Researcher: The target is phosphomannomutase from Synergistales, possibly just one domain of it: MLSDIPVYYSTAETRVPCSEETKFEVIEKIKESALKDFDAITVDGVRILYPRGWGLVRASNTQPVLVARAEGKTQKDLEEYAADLKYRMMKAGVEDFDWEY

The starting nanobody, numbered sequentially like the target, is: QVQLQESGGGLVQAGGSLRLSCAASGSIDSGYNMGWYRQAPGKQREFVAISMSYGIDYAGSVKGRFTISRDNAKNTVYLQMNSLEPEDTAVYYCNVLVNRRSYWGQGTQVTVSA

This is the structural model for those sequences.
């Protein structure tokens, strides 16, 4: 019996300004914040493992930006997880931004 | 759209207390995050506290002195600020994260004199 094909909702990949001097320190702060509340994969940036989705943020290797994306099983899950990731980014010093769809 | 109204700022002596309020109105669904940021002159806006559906977080500099609370029936968040210090002087901004967008209030001035 094949598993059900899940329906997922996601942001577009969103590029957020973050200086070359601070972008990796910002990622470390986000890792620390996320690991207090959730499991996370931290090999390349941080992928926060939410109950019904995930959020990803990483530093670009070539540009002064962070690259972020969120996914949720329902539209409401996506909205919660995108808001959670954004709060952790802003707490770490990232300026306010709007997600792309 | 979401409109935010802060209140409760003012002048207080060091060691004193203030309670800030922020009422949100407009198209707000349940499950949104409400929080507080502050900006002192010449500095970047910095995180103070947030109330989420699954928990509460504080900046290290205010933990133990400030308490965030929330009245979901009124869509209102409060910040109880105790043991105020001169370095707490700033404009305090309410922030709401709704549908992956941020909304900000106009700010309320808190001034802590020595």
């Amino acid at each position: 019996m094949l598993s059900d094909i899940p329906v997922y909702y996601s942001t577009a990949e969103t590029r957020v300004p973050c200086s070359e001097e601070t972008k990796f320190e910002v990622i470390e702060k986000i890792k620390e914040s996320a690991l207090k509340d959730f499991d996370a994969i931290t090999v390349d940036g941080v992928r926060i493992l939410y109950p019904r989705g995930w959020g990803l943020v990483r530093a670009s290797n070539t540009q002064p930006v962070l690259v972020a994306r969120a996914e949720g099983k329902t539209q409401k899950d996506l909205e919660e997880y995108a808001a959670d990731l954004k709060y952790r980014m802003m707490k770490a010093g990232v300026e306010d931004f709007d997600w792309e769809y | 759209q979401v409109q935010l109204q802060e209140s409760g700022g003012g002048l207080v002596q060091a060691g004193g207390s203030l309670r800030l309020s922020c009422a949100a109105s407009g198209s707000i669904d349940s499950g949104y995050n409400m929080g507080w940021y502050r900006q002192a002159p010449g500095k970047q806006r910095e995180f103070v506290a947030i109330s989420m559906s699954y928990g509460i977080d504080y900046a290290g500099s205010v933990k133990g002195r400030f308490t965030i609370s929330r009245d979901n029936a009124k869509n209102t968040v409060y910040l109880q600020m105790n043991s105020l210090e001169p370095e707490d002087t700033a404009v305090y901004y309410c922030n709401v994260l709704v549908n992956r967008r941020s909304y900000w209030g106009q700010g309320t001035q808190v001034t802590v004199s020595a």

Modeller: Nothing here is measured in a lab; structures and outcomes alike are computed predictions.

Researcher: The first round is I50L, in the binder's CDR2. Is it expected to increase affinity for the target?

Modeller: No, a large decrease is expected. I50 rests against the target's Y87, and with leucine there is no reliable prediction of how the proteins meet. Leucine is equally large and greasy but branches farther from the backbone, so this spot may depend on exact shape.

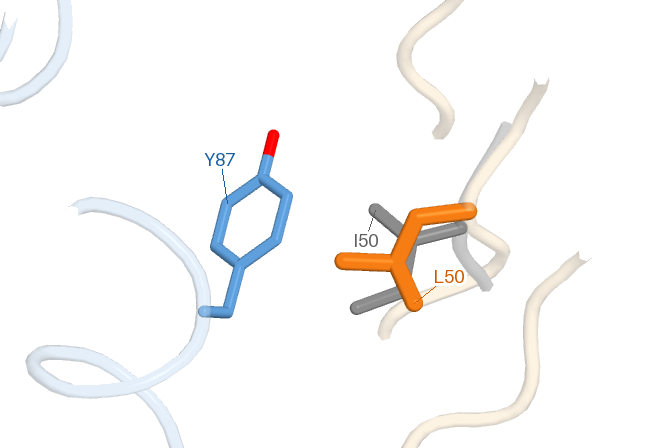
I50L beside target Y87, with the old side chain gray, the new one orange and target residues blue. The close-ups each come from a single predicted structure, whose polar contacts are dashed; a bond that most other predictions lack is treated as absent in the text.

Researcher: What happens to binding when the binder carries D57Q, also in CDR2?

Modeller: It probably deteriorates sharply. D57 packs against and hydrogen-bonds to target Y87, and forms a salt bridge with target K91. The glutamine variant has no dependable docked arrangement. Glutamine can hydrogen-bond, but it is longer and neutral, so it cannot reproduce the charge pair.

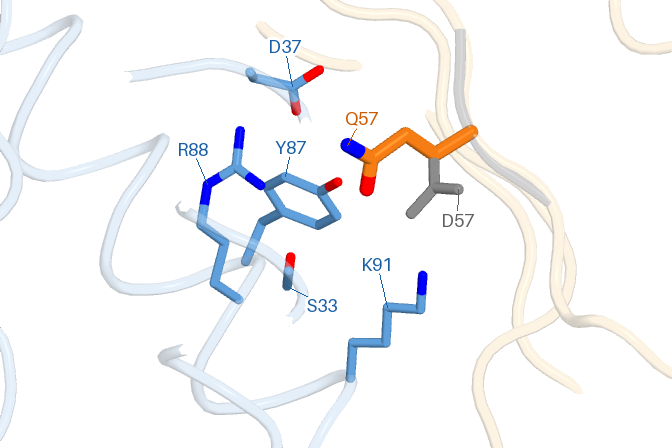
D57Q laid onto the earlier design's pose, with target residues including Y87, R88 and K91.

Researcher: Does D57L strengthen or weaken the complex?

Modeller: It is predicted to weaken it greatly, leaving the binder's placement uncertain. Leucine branches much as aspartate does, yet offers neither a hydrogen bond to target Y87 nor a charge for K91. A similar outline is apparently not enough.

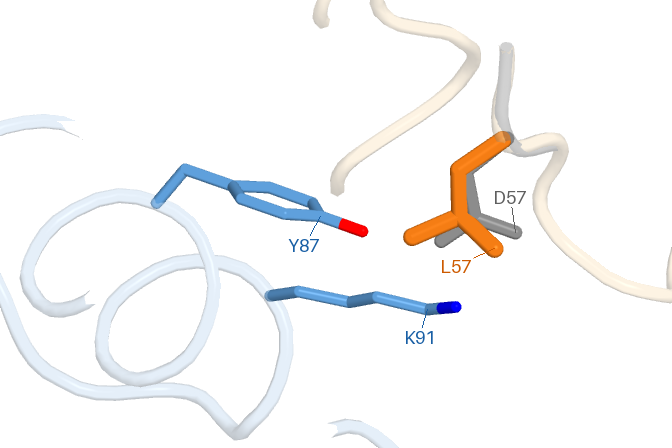
D57L laid onto the earlier design's pose, beside target Y87 and K91.

Researcher: True or false: compared with the baseline, our best design so far, S102H in CDR3 changes binding very little.

Modeller: False; predicted binding deteriorates badly. S102 hydrogen-bonds to target K86 and D96. Histidine bonds to and leans on K86 but loses D96, while binder W104 loses its own D96 bond and its packing on target M90. New contacts appear, from binder Q44 to target E95 and from binder N99 and R100 to target E79 through backbone hydrogen bonds. I infer that the larger ring shifts the binder, and the gains do not cover the losses.

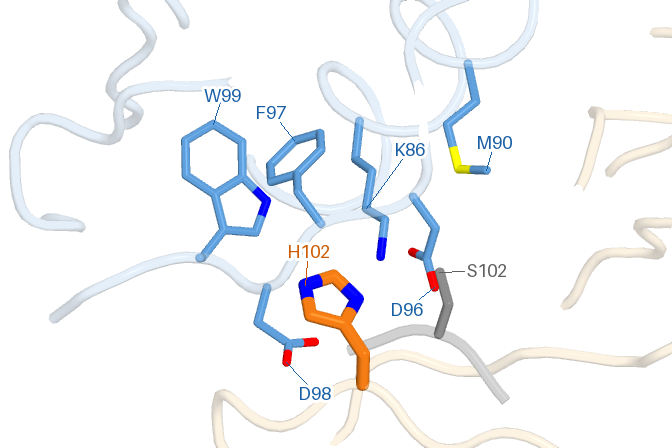
S102H with target residues including K86, M90 and D96.

Researcher: Any binding penalty from S102L?

Modeller: Yes, a heavy predicted penalty, with no trustworthy fit to the target. Leucine lacks the hydroxyl that serine offers target K86 and D96. Both replacements are bigger than serine, which suggests that this site suits a small polar group.

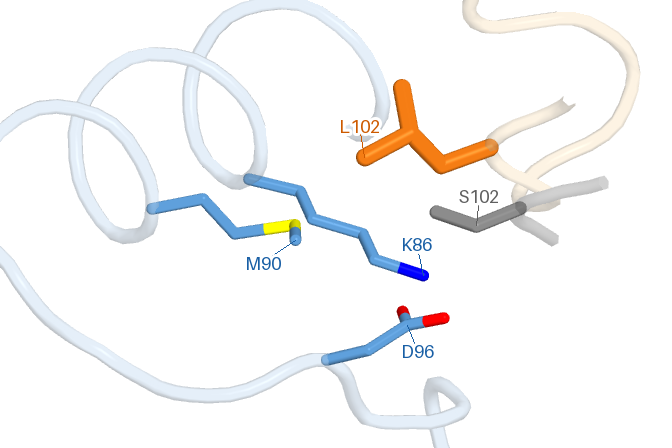
S102L with target K86, M90 and D96.

Researcher: Is R101V, in the binder's CDR3, expected to increase affinity?

Modeller: No, a decrease is expected. R101 only grazes target D98, and valine makes no lasting contact. So little contact hardly explains the drop, though losing a positive charge near an aspartate could contribute.

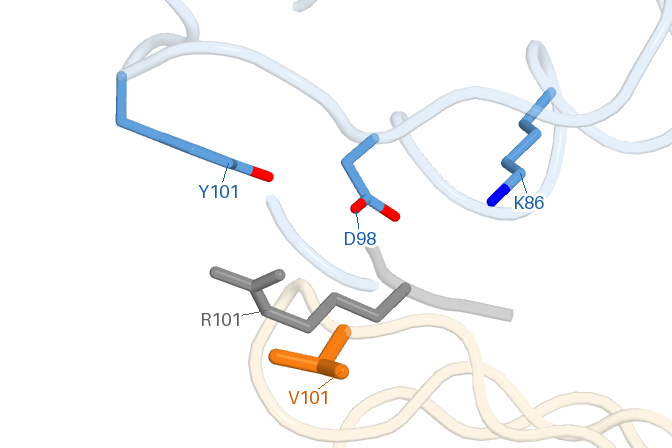
R101V with target K86, D98 and Y101.

Researcher: What happens to binding with D57G?

Modeller: It probably deteriorates a great deal, and no convincing complex emerges. Glycine removes the side chain that engages target Y87 and K91, and may loosen the backbone too. Since it adds no bulk, crowding alone cannot account for this position's sensitivity.

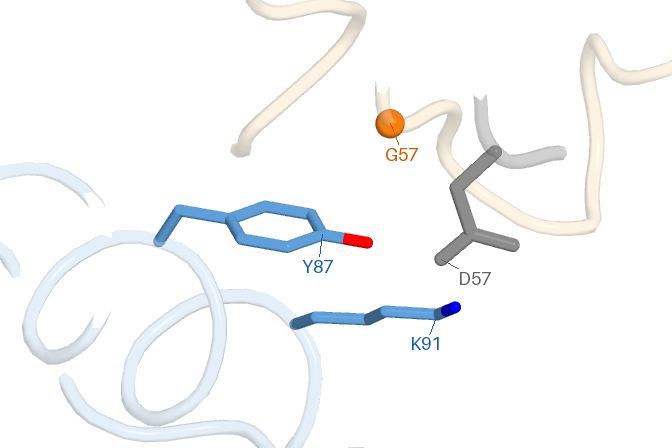
D57G beside target Y87 and K91.

Researcher: Does D57S strengthen or weaken the complex?

Modeller: It weakens it severely in the predictions, again leaving the docking unresolved. Serine is small and polar, and could in principle hydrogen-bond to target Y87, but it has less reach than aspartate and no charge to pair with K91.

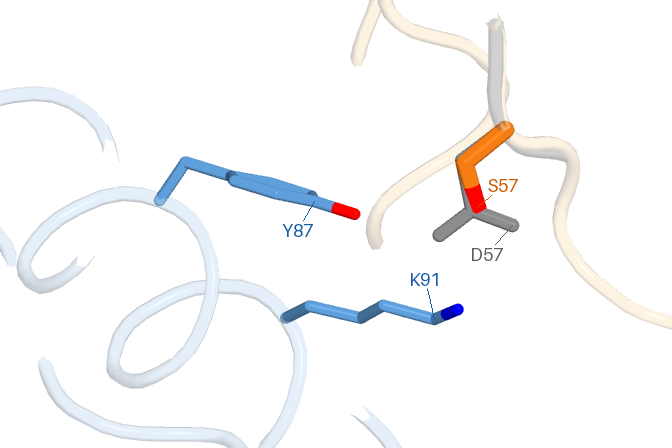
D57S laid onto the earlier design's pose, beside target Y87 and K91.

Researcher: True or false: D57Y changes binding very little.

Modeller: False; modelled binding falls steeply, with no credible placement of the binder. A ring might have stacked on target Y87, but tyrosine is bulky and neutral. Every replacement tried here removes the negative charge, so the salt bridge to target K91 is the likeliest common loss. The baseline is still the starting sequence.

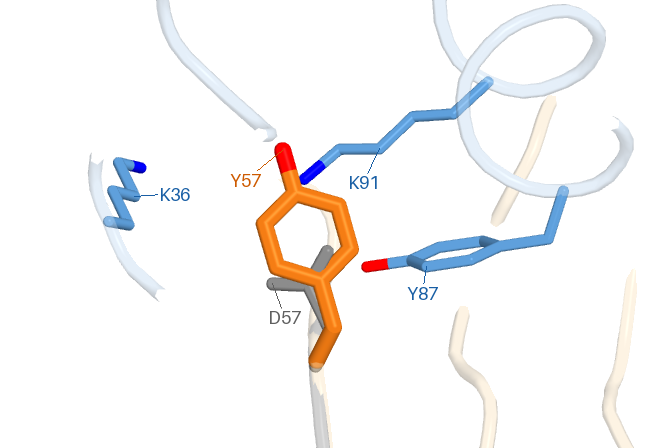
D57Y laid onto the earlier design's pose, with target K36, Y87 and K91.

Researcher: Any binding penalty from N99K, in CDR3?

Modeller: None; it is a predicted bonus, and N99K enters the baseline. Asparagine scarcely reaches target E79, whereas the longer lysine lies against it. Binder R100 also gains a hydrogen bond to target Q75. A positive charge near glutamate plausibly helps, although the modelled contact is packing rather than a salt bridge.

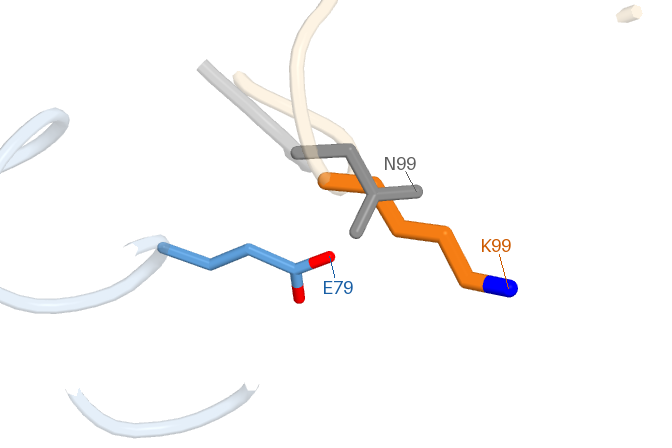
N99K beside target E79.

Researcher: Is R100L, next along the binder, expected to increase affinity?

Modeller: Yes, an increase is expected, so the baseline now carries N99K+R100L. Arginine hydrogen-bonds to target Q75 and packs on target Y101. Leucine gives up that bond but nestles against target L78, E79 and W99 as well as Y101. Covering this largely hydrophobic patch seems to outweigh both the lost bond and binder W104 slipping off target M90.

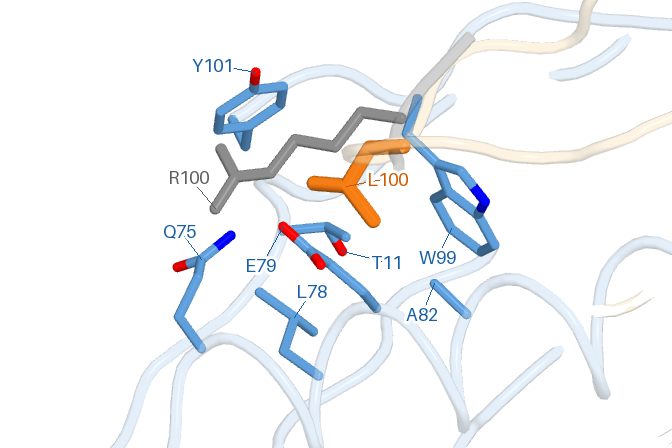
R100L with target residues including Q75, L78, E79, W99 and Y101.

Researcher: What happens to binding with N33F, in CDR1?

Modeller: It probably improves, and the swap is kept. Asparagine merely brushes target A83 and D84; phenylalanine presses on both and extends to E80. Binder L97 also picks up target M90. The broad ring likely fills space over this helix, where even acidic residues offer carbon atoms to pack against.

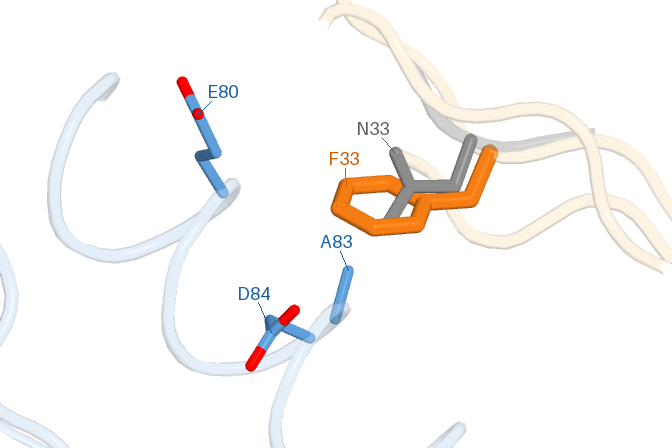
N33F with target E80, A83 and D84.

Researcher: Does L100R, restoring the arginine, strengthen or weaken the complex?

Modeller: It is predicted to weaken it, so leucine stays. In this baseline L100 contacts target L78, E79 and W99, and arginine trades all three for target Y101 alone. The preference for leucine therefore holds with or without the binder's F33.

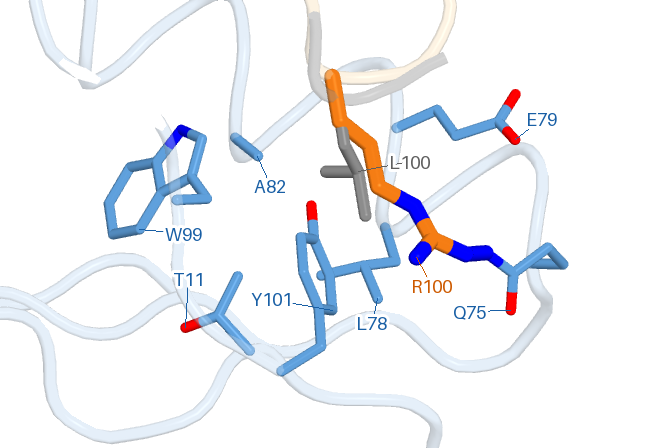
L100R with target residues including L78, E79, W99 and Y101.

Researcher: True or false: F33R changes binding very little.

Modeller: False; predicted binding deteriorates greatly. Arginine still touches target A83 and D84 but loses E80, and binder Y54 comes away from target F38. Despite the two nearby acids, no salt bridge appears. The site seems to reward a flat, nonpolar ring more than length or opposite charge.

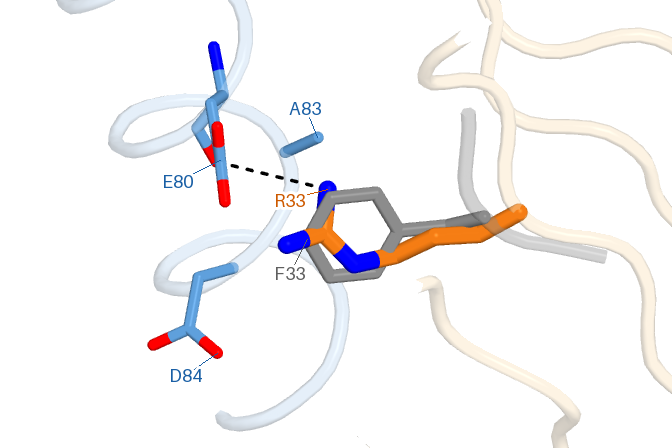
F33R with target E80, A83 and D84.

Researcher: Any binding penalty from Y58E, in CDR2?

Modeller: None is predicted, and no bonus either, so the baseline stands. Y58 makes only glancing contact with target K91, and glutamate makes no persistent contact at all. An acid here apparently cannot engage that lysine as the neighbouring D57 does.

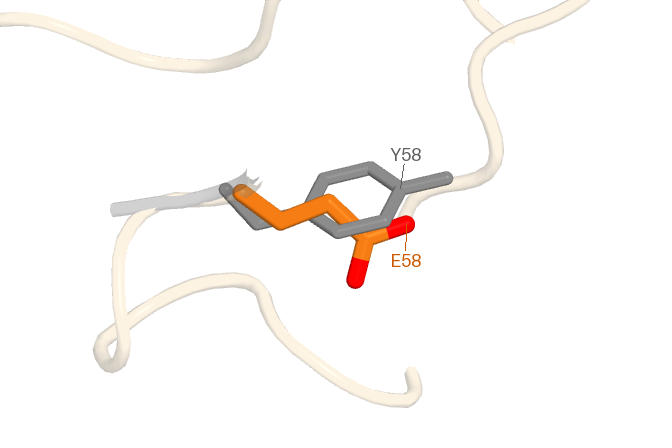
Y58E, with no target residue close enough to be drawn.

Researcher: Is Y58S expected to increase affinity?

Modeller: No; essentially no change is expected, and tyrosine stays. Serine skims target K91 just as tyrosine does. With a ring, an acid and a small hydroxyl all faring alike, this side chain probably contributes little to the interface.

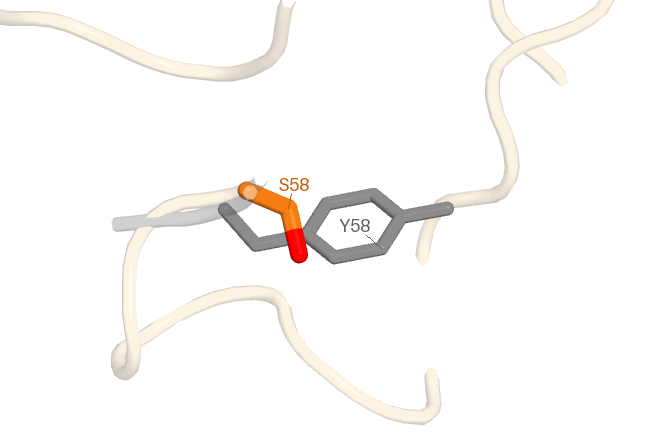
Y58S, with no target residue near enough to be drawn.

Researcher: What happens to binding with L97G, in CDR3?

Modeller: It probably deteriorates. L97 sits against target A83, K86, Y87 and M90, and glycine holds none of them. Binder F33 also loses target E80, although binder Y54 gains packing on target D84. Removing the leucine presumably leaves a hollow in the middle of the interface, and may make the loop floppier.

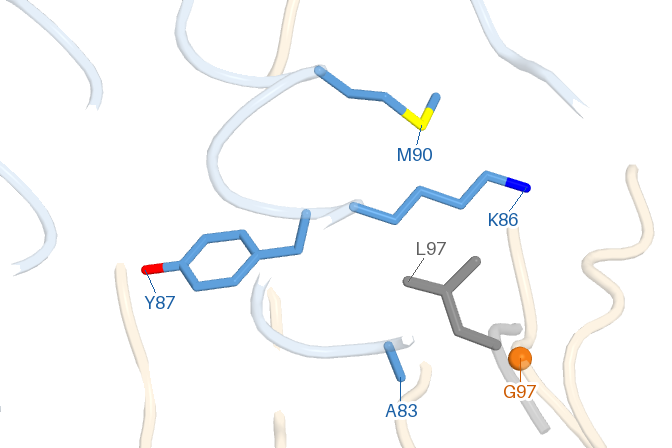
L97G with target A83, K86, Y87 and M90.

Researcher: Which design comes out best overall?

Modeller: The one carrying N33F+N99K+R100L. It has a confidently modelled interface and is predicted to bind far better than the start. Its sequence is: QVQLQESGGGLVQAGGSLRLSCAASGSIDSGYFMGWYRQAPGKQREFVAISMSYGIDYAGSVKGRFTISRDNAKNTVYLQMNSLEPEDTAVYYCNVLVKLRSYWGQGTQVTVSA

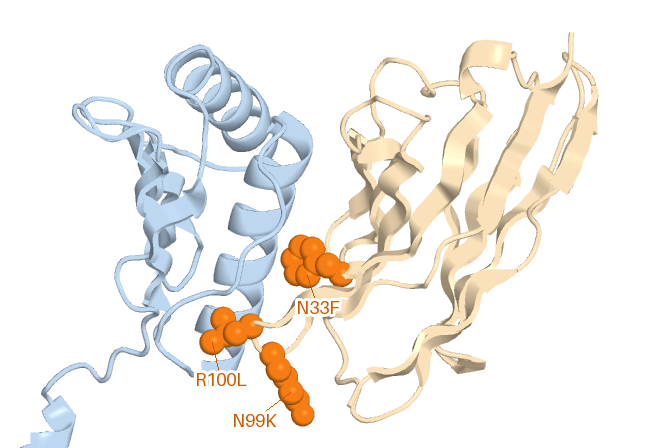
The whole final complex, with the target pale blue, the binder pale orange and the side chains that differ from the start as orange spheres.

Researcher: So what does this target want from a binder?

Modeller: The predictions favor covering the helical face from target L78 to K91 with well-fitted nonpolar side chains, anchored by a few precise polar contacts. Target Y87 is the hub, surrounded by binder F47, I50, M52, D57 and L97. Isoleucine is preferred at binder position 50, leucine's bulk at 97, and aspartate at 57, where it serves both target Y87 and K91. Binder position 102 favors a small serine, bonded to target D96.

Binder W104 also holds D96 and joins binder Y37 on target M90, while binder Y54 links target F38 and D84, though none of these three is varied here.

The predicted gains come from fuller packing: an aromatic ring at binder position 33 over target E80, A83 and D84, lysine at 99 against target E79, and leucine at 100 on target L78 and W99. Arginine is preferred to valine at binder position 101, while 58 tolerates both swaps tried.

The predictions argue against neutralizing binder D57, enlarging S102, reshaping I50 or hollowing out L97. They also disfavor arginine at binder positions 33 and 100, where a hydrophobic side chain fares better even with the target's acids close by.